Biochemist: The target is the bacterial sulfur carrier protein ThiS: MARLSLTINGEAHSLELETPHVESLLVALDIPSQKGVAVAVDDRVVPRSQWASTPISNGQHIEIIRATQGG

The starting nanobody, numbered sequentially rather than by an antibody scheme, is: EVQLQASGGGFVQPGGSLRLSCAASGYITEFLRIGWFRQAPGKEREFVSAINTLGGGGTYYADSVKGRFTISRDNSKNTVYLQMNSLRAEDTATYYCAPARLRGGEWTPLDGDYWGQGTQVTVSS

Predicted structure:
């Protein structure tokens, strides 16, 4: 378990994660891993295929974006 | 490294309009947000406008341009646009586009070599 201090969608968070990677963050936040979710770390978009291998660190800014299907 | 090239500047009378384009050498969706910044001679660079590249397409404007400028994007062309209407002399500047970030209420470009020489907008004589 790793404790991280992050800014997520503009709000301060302190979280304990099994591993300090994007995928673990989404699990900890109870965010569905289904389509329509995008993640940026420090303003760079992280593709879904890289969530499990993309590290996160204290002080980073995370943006979680939900895209809707309809127009 | 993705490069963002601004174009479409020119000379225009006050009250006129111009449309700027920001063409990326790669995908604009590599970045959360793309923004326009401008710099007049002897002045510091200032934020103009930004757009989210994903999702519902949130847009952001400096107070000095709200209601006059409209930012938009076409992800299939990897291009961001800035429609500038009701131009004023104080809009005269070199305009640049870059990946943008918001920290502590301040808009700044991301660190890195993303932008070129910019495009000149000159309003009035």
């Amino acid at each position: 378990m790793a404790r991280l201090s992050l800014t997520i969608n503009g709000e301060a968070h302190s979280l304990e994660l099994e591993t300090p990677h994007v995928e673990s963050l989404l699990v900890a936040l109870d965010i569905p891993s289904q389509k329509g979710v995008a993640v940026a770390v420090d303003d760079r978009v992280v593709p879904r295929s890289q969530w499990a291998s993309t590290p996160i660190s204290n002080g980073q800014h995370i943006e979680i974006i939900r895209a809707t299907q309809g127009g | 490294e993705v490069q963002l090239q601004a174009s479409g500047g020119g000379f225009v009378q006050p009250g006129g309009s111009l449309r700027l384009s920001c063409a990326a050498s790669g995908y604009i969706t590599e970045f959360l947000r793309i923004g326009w910044f401008r710099q007049a001679p002897g002045k510091e660079r200032e934020f103009v406008s930004a757009i989210n590249t994903l999702g519902g397409g949130g847009t952001y404007y400096a107070d000095s341009v709200k209601g006059r400028f409209t930012i938009s994007r076409d992800n299939s062309k990897n291009t961001v646009y800035l429609q500038m209407n009701s131009l004023r002399a104080e809009d005269t500047a070199t305009y640049y586009c870059a990946p943008a970030r918001l920290r502590g209420g301040e808009w700044t470009p991301l660190d890195g070599d993303y932008w070129g020489q910019g495009t000149q907008v000159t309003v009035s004589s």

Structural biologist: Every structure and outcome here comes from a prediction, and none from a measurement.

Biochemist: What does R103M/L110I do in the binder's CDR3?

Structural biologist: It makes a far poorer predicted binder than the starting design, our reference. Arg103 forms a salt bridge with the target's Asp43 and hydrogen-bonds to its His61, while Leu110 rests against Asp43. The variant has no reliable pose. Methionine cannot supply arginine's charge, a plausible cause, though both positions change together.

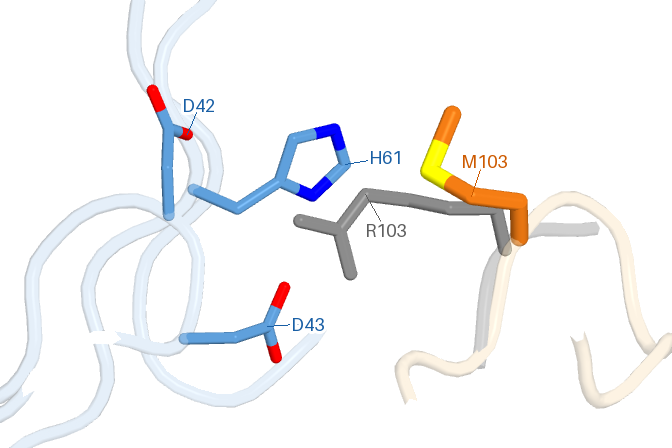
R103M on the earlier design's pose near Asp42, Asp43 and His61, with the old side chain gray, the new orange and target residues blue. Only one of the repeated predictions is pictured each time, with dashes for its possible hydrogen bonds; the discussion ignores those that don't recur across predictions.

Biochemist: And L32F/R33Y, in CDR1?

Structural biologist: That is a poorer predicted binder. Phenylalanine keeps Leu32's contacts with the target's Ala40, Asp43, Glu63 and Ile65, including the backbone hydrogen bond to Asp43. Tyrosine gives up Arg33's salt bridge to Asp43 and finds no stable partner, which may explain the decline.

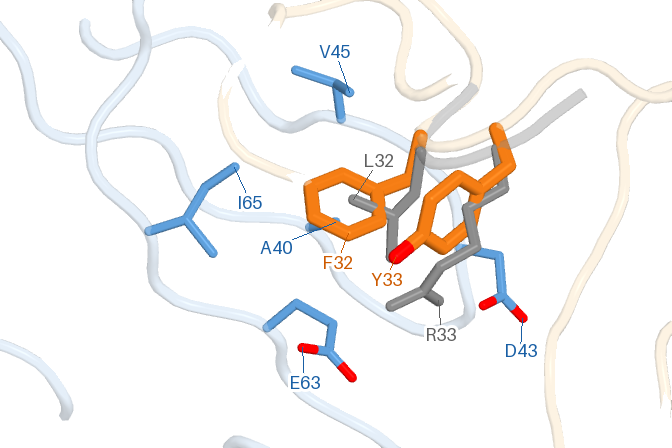
L32F/R33Y beside the target's Ala40, Asp43, Glu63 and Ile65.

Biochemist: How about L54F/R103L, spanning CDR2 and CDR3?

Structural biologist: The predicted binder is far poorer, with no trustworthy placement. Leu54 normally lies against the target's Val45, where a ring might be too bulky. Arg103's charge also disappears again, so either substitution could be responsible.

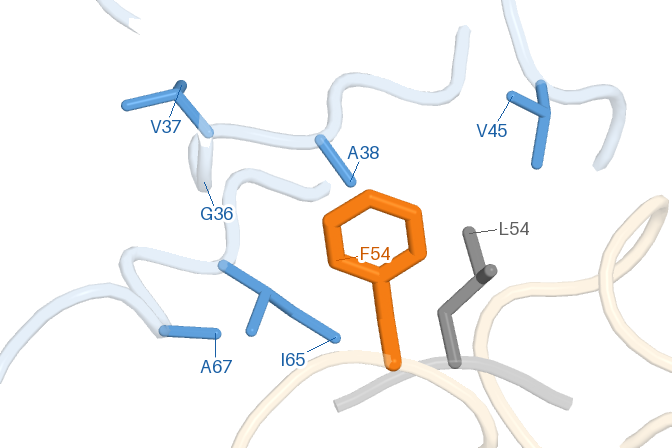
L54F near the target's Ala38, Val45 and Ile65.

Biochemist: What comes of T29A/L32M in CDR1?

Structural biologist: A poorer predicted binder. Binder position 29 only grazes the target's Val45 either way. Met32 retains most of leucine's contacts but loses the target's Glu63, so branched leucine may fill this spot better.

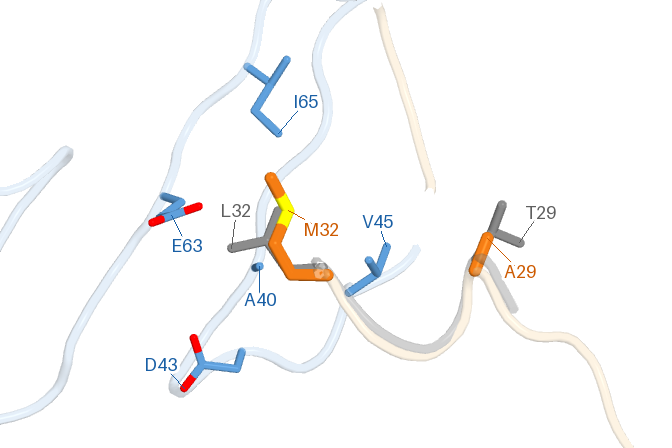
T29A/L32M with the target's Ala40, Asp43, Val45, Glu63 and Ile65.

Biochemist: Next is L54M/A100K.

Structural biologist: This is a far poorer predicted binder. Leu54's contact with the target's Val45 is at stake again, and lysine puts a long chain in CDR3 where Ala100 just brushes the target's Asp43. Crowding is conceivable, but there is no dependable pose to inspect.

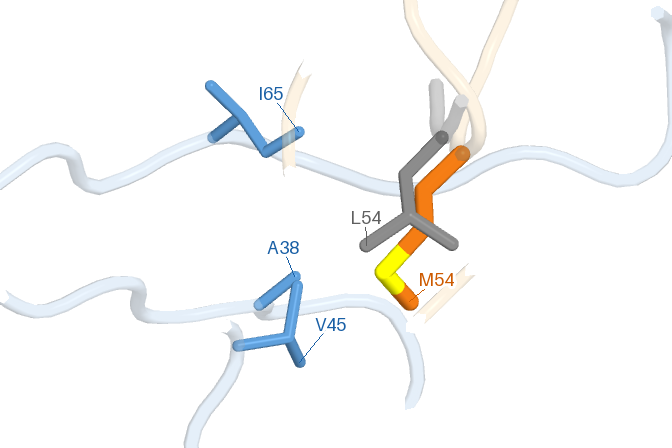
L54M near the target's Ala38, Val45 and Ile65.

Biochemist: What if L54F comes with a different partner, as R33N/L54F?

Structural biologist: Again we get a far poorer predicted binder, without a convincing pose. Asparagine is too short and neutral to reproduce Arg33's salt bridge to the target's Asp43. Both rounds with Phe54 also remove an arginine, so the ring's own effect stays unknown.

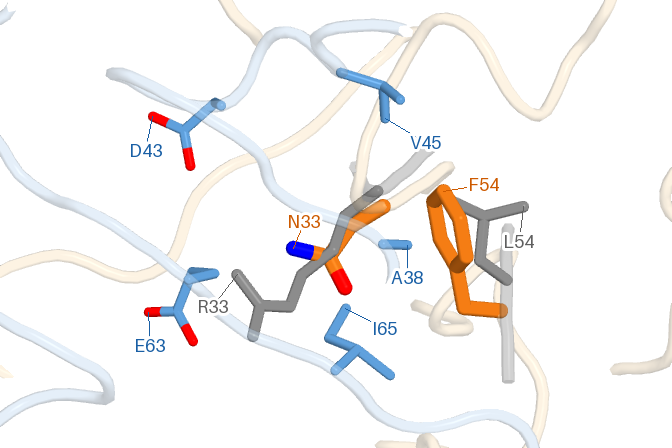
R33N/L54F near the target's Ala38, Asp43, Val45 and Glu63.

Biochemist: How does L32K/R101F fare?

Structural biologist: It is a far poorer predicted binder, and its position on the target is uncertain. Lysine brings a charge to Leu32's partly nonpolar seat by the target's Ala40 and Ile65, which is probably costly. Arg101 in CDR3 only skims the target's Asp43, but its replacement may contribute.

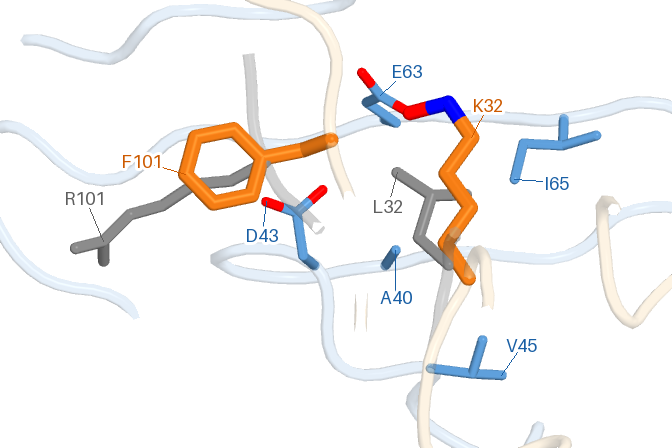
L32K/R101F near the target's Ala40, Asp43, Glu63 and Ile65.

Biochemist: And E30T/L54V, across CDR1 and CDR2?

Structural biologist: That gives a better predicted binder, which becomes the reference. Thr30 keeps glutamate's backbone hydrogen bond to the target's Val45. Val54 touches the target's Ala38 as well as Val45, although binder Phe31 loses contact with the target's Arg44. Compact valine may suit those small nonpolar neighbors, but Thr30 could share the credit.

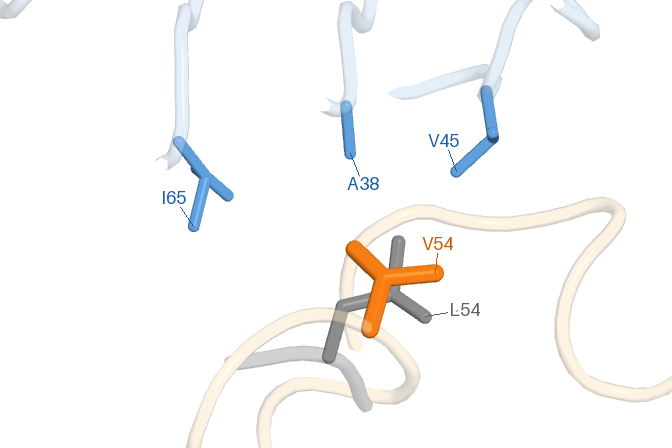
L54V beside the target's Ala38, Val45 and Ile65.

Biochemist: What does T29N/N52L do on that background?

Structural biologist: It yields a better predicted binder and is carried forward. In CDR2, Asn52 has no lasting contact, whereas Leu52 meets the target's Ile65, a sensible hydrophobic pairing. Binder position 29 stays marginal. Elsewhere, Leu32 gains the target's Val45 and Arg103 picks up a hydrogen bond to its His61, so the benefit may be distributed.

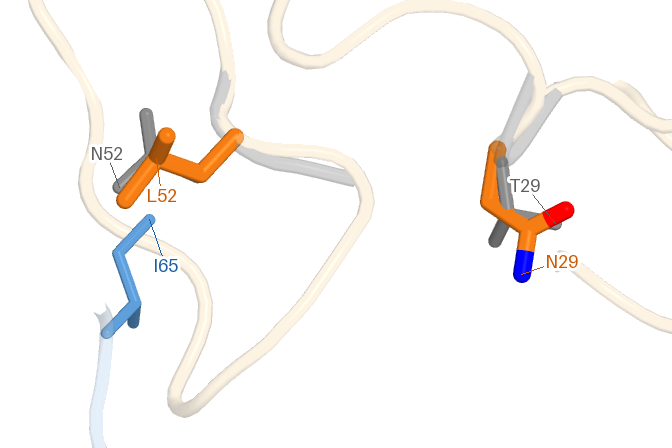
T29N/N52L with the target's Ile65.

Biochemist: Then N29T/L110E?

Structural biologist: The result is a poorer predicted binder. Glu110 trades leucine's contact with the target's Asp43 for a salt bridge to its Arg44, and binder Arg101 settles against Asp43. An acid so near Asp43 may cost more than the bridge earns. Restoring Thr29, still at the fringe, could matter too.

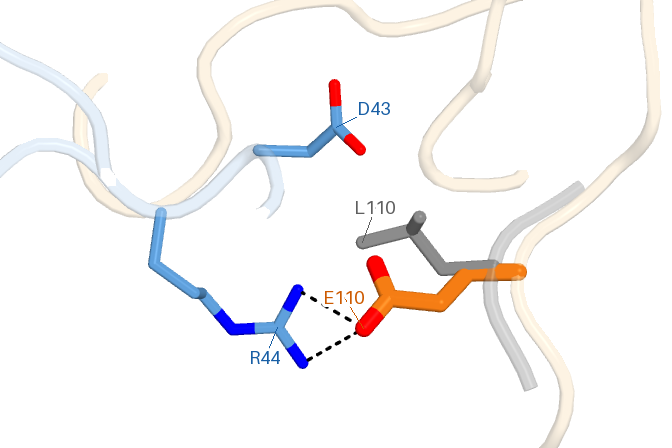
L110E beside the target's Asp43 and Arg44.

Biochemist: What about W107V/T108G in CDR3?

Structural biologist: This is a better predicted binder and our new reference. Neither position holds a consistent target contact before or after, so the contacts don't explain it. Smaller residues might let the loop settle differently, but that is a guess.

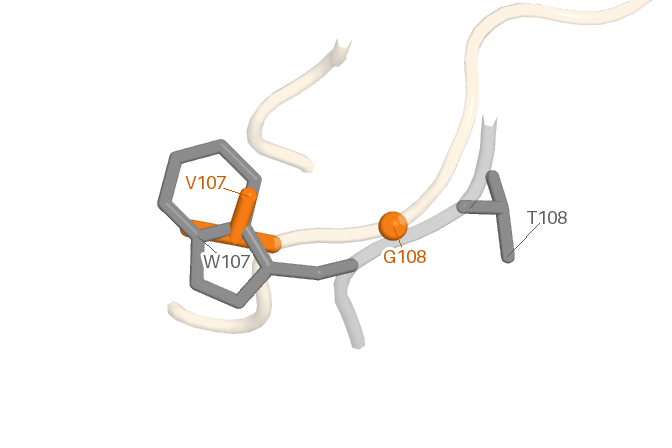
W107V/T108G, with no target residue close enough to draw.

Biochemist: Staying in that loop, L102Y/L110H?

Structural biologist: A poorer predicted binder results. Tyr102, like the leucine it replaces, hardly reaches the target's Asp43. His110 keeps Leu110's contact with Asp43 and adds a hydrogen bond to the target's Asp42 backbone. The contacts give no clear reason, and an extra polar bond evidently guarantees nothing.

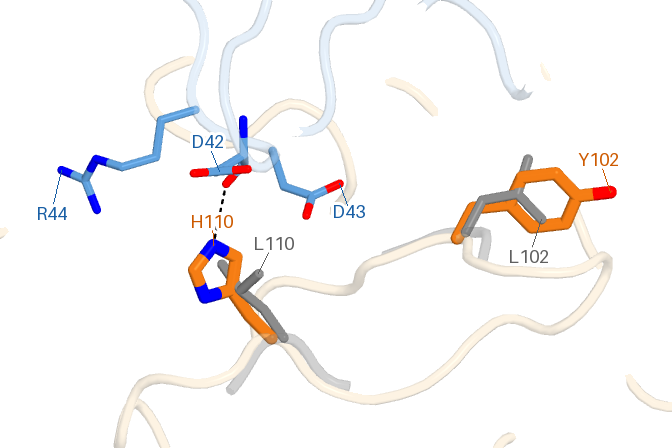
L102Y/L110H near the target's Asp42, Asp43 and Arg44.

Biochemist: How does R101K/R103Y compare?

Structural biologist: It is a poorer predicted binder. Lys101 makes fuller contact with the target's Asp43 than arginine does, but Tyr103 loses both the salt bridge to Asp43 and the contact with the target's His61. Every replacement of Arg103 accompanies a decline, suggesting that its charge and reach matter.

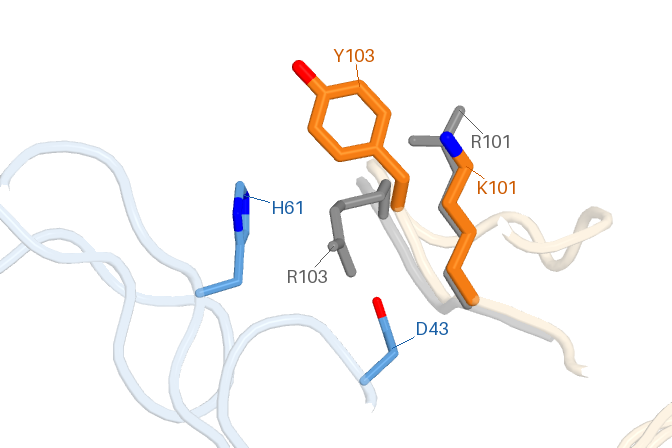
R101K/R103Y with the target's Asp43 and His61.

Biochemist: And L32Y/G56N, in CDR1 and CDR2?

Structural biologist: That predicted binder is far poorer. Tyr32 preserves leucine's contacts, and Asn56 leans on the target's Thr68, which glycine scarcely reaches. However, Arg33 loses the salt bridge it now makes to the target's Glu63, and Val54 leaves the target's Val45. The added bulk may displace neighboring contacts.

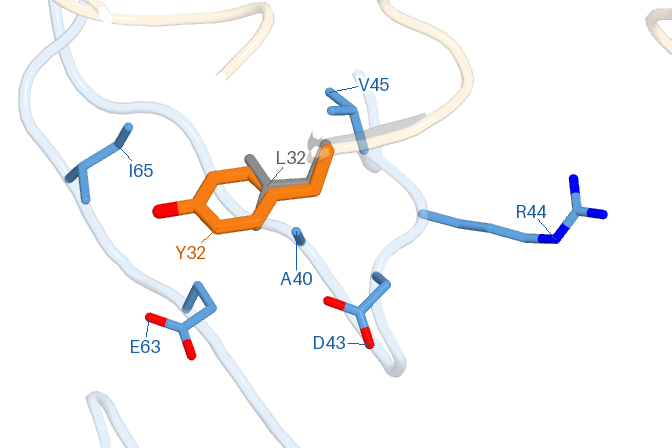
L32Y among the target's Ala40, Asp43, Val45, Glu63 and Ile65.

Biochemist: What happens with N29F/G58D?

Structural biologist: We get a poorer predicted binder. Phe29 only grazes the target's Val45, as asparagine does, and position 58 in CDR2 has no stable contact as either residue. The interface offers no explanation.

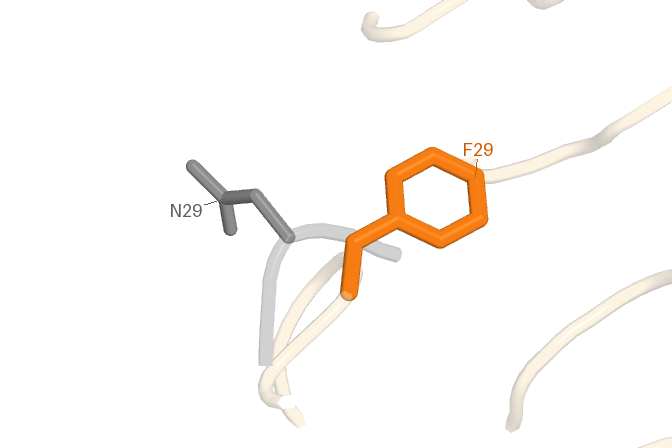
N29F, with no target residue near enough to show.

Biochemist: And N29T/V54D?

Structural biologist: It is a far poorer predicted binder. Position 29 remains peripheral, while Asp54 keeps valine's contact with the target's Ala38 but loses its Val45. A carboxylate against that nonpolar patch is the likelier culprit, though the substitutions aren't separated.

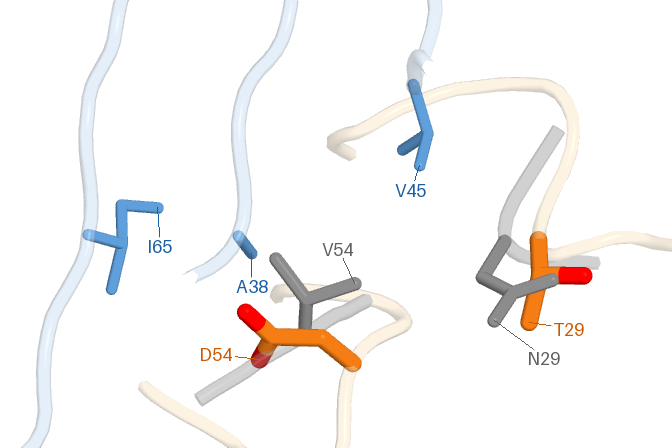
N29T/V54D near the target's Ala38, Val45 and Ile65.

Biochemist: Which design comes out best overall?

Structural biologist: The one carrying T29N/E30T/N52L/L54V/W107V/T108G, a far better predicted binder than the start, with a confidently modelled interface. In it, Phe31 touches the target's Arg44 again, while Leu52's contact with Ile65 is no longer evident.

Its sequence is: EVQLQASGGGFVQPGGSLRLSCAASGYINTFLRIGWFRQAPGKEREFVSAILTVGGGGTYYADSVKGRFTISRDNSKNTVYLQMNSLRAEDTATYYCAPARLRGGEVGPLDGDYWGQGTQVTVSS

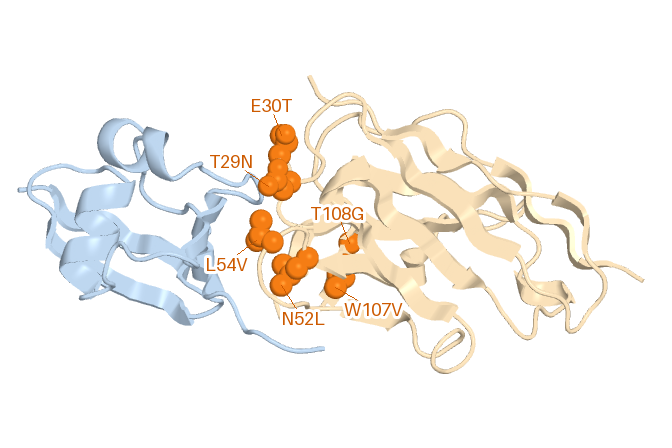
The final complex, with the target pale blue, the binder pale orange and side chains that differ from the start as orange spheres.

Biochemist: So what does ThiS want from a binder?

Structural biologist: The predictions favor backbone hydrogen bonds from binder positions 30 and 32 to the target's Val45 and Asp43, with moderately sized aliphatic side chains alongside. Leu32 covers the target's Ala40, Val45 and Ile65, Val54 meets its Ala38 and Val45, and Leu110 rests on its Asp43.

They also favor arginines at binder positions 33 and 103, both pairing with the target's Asp43, with Arg33 also reaching Glu63 and Arg103 lying against His61. The target's Arg44 is held by the binder's Phe31, a hydrogen bond from Tyr114 and a salt bridge from framework Glu1.

They disfavor removing those arginines, putting rings or charges at binder positions 32 and 54, and making position 110 polar. Since every substitution comes paired with another, each of these preferences is an inference.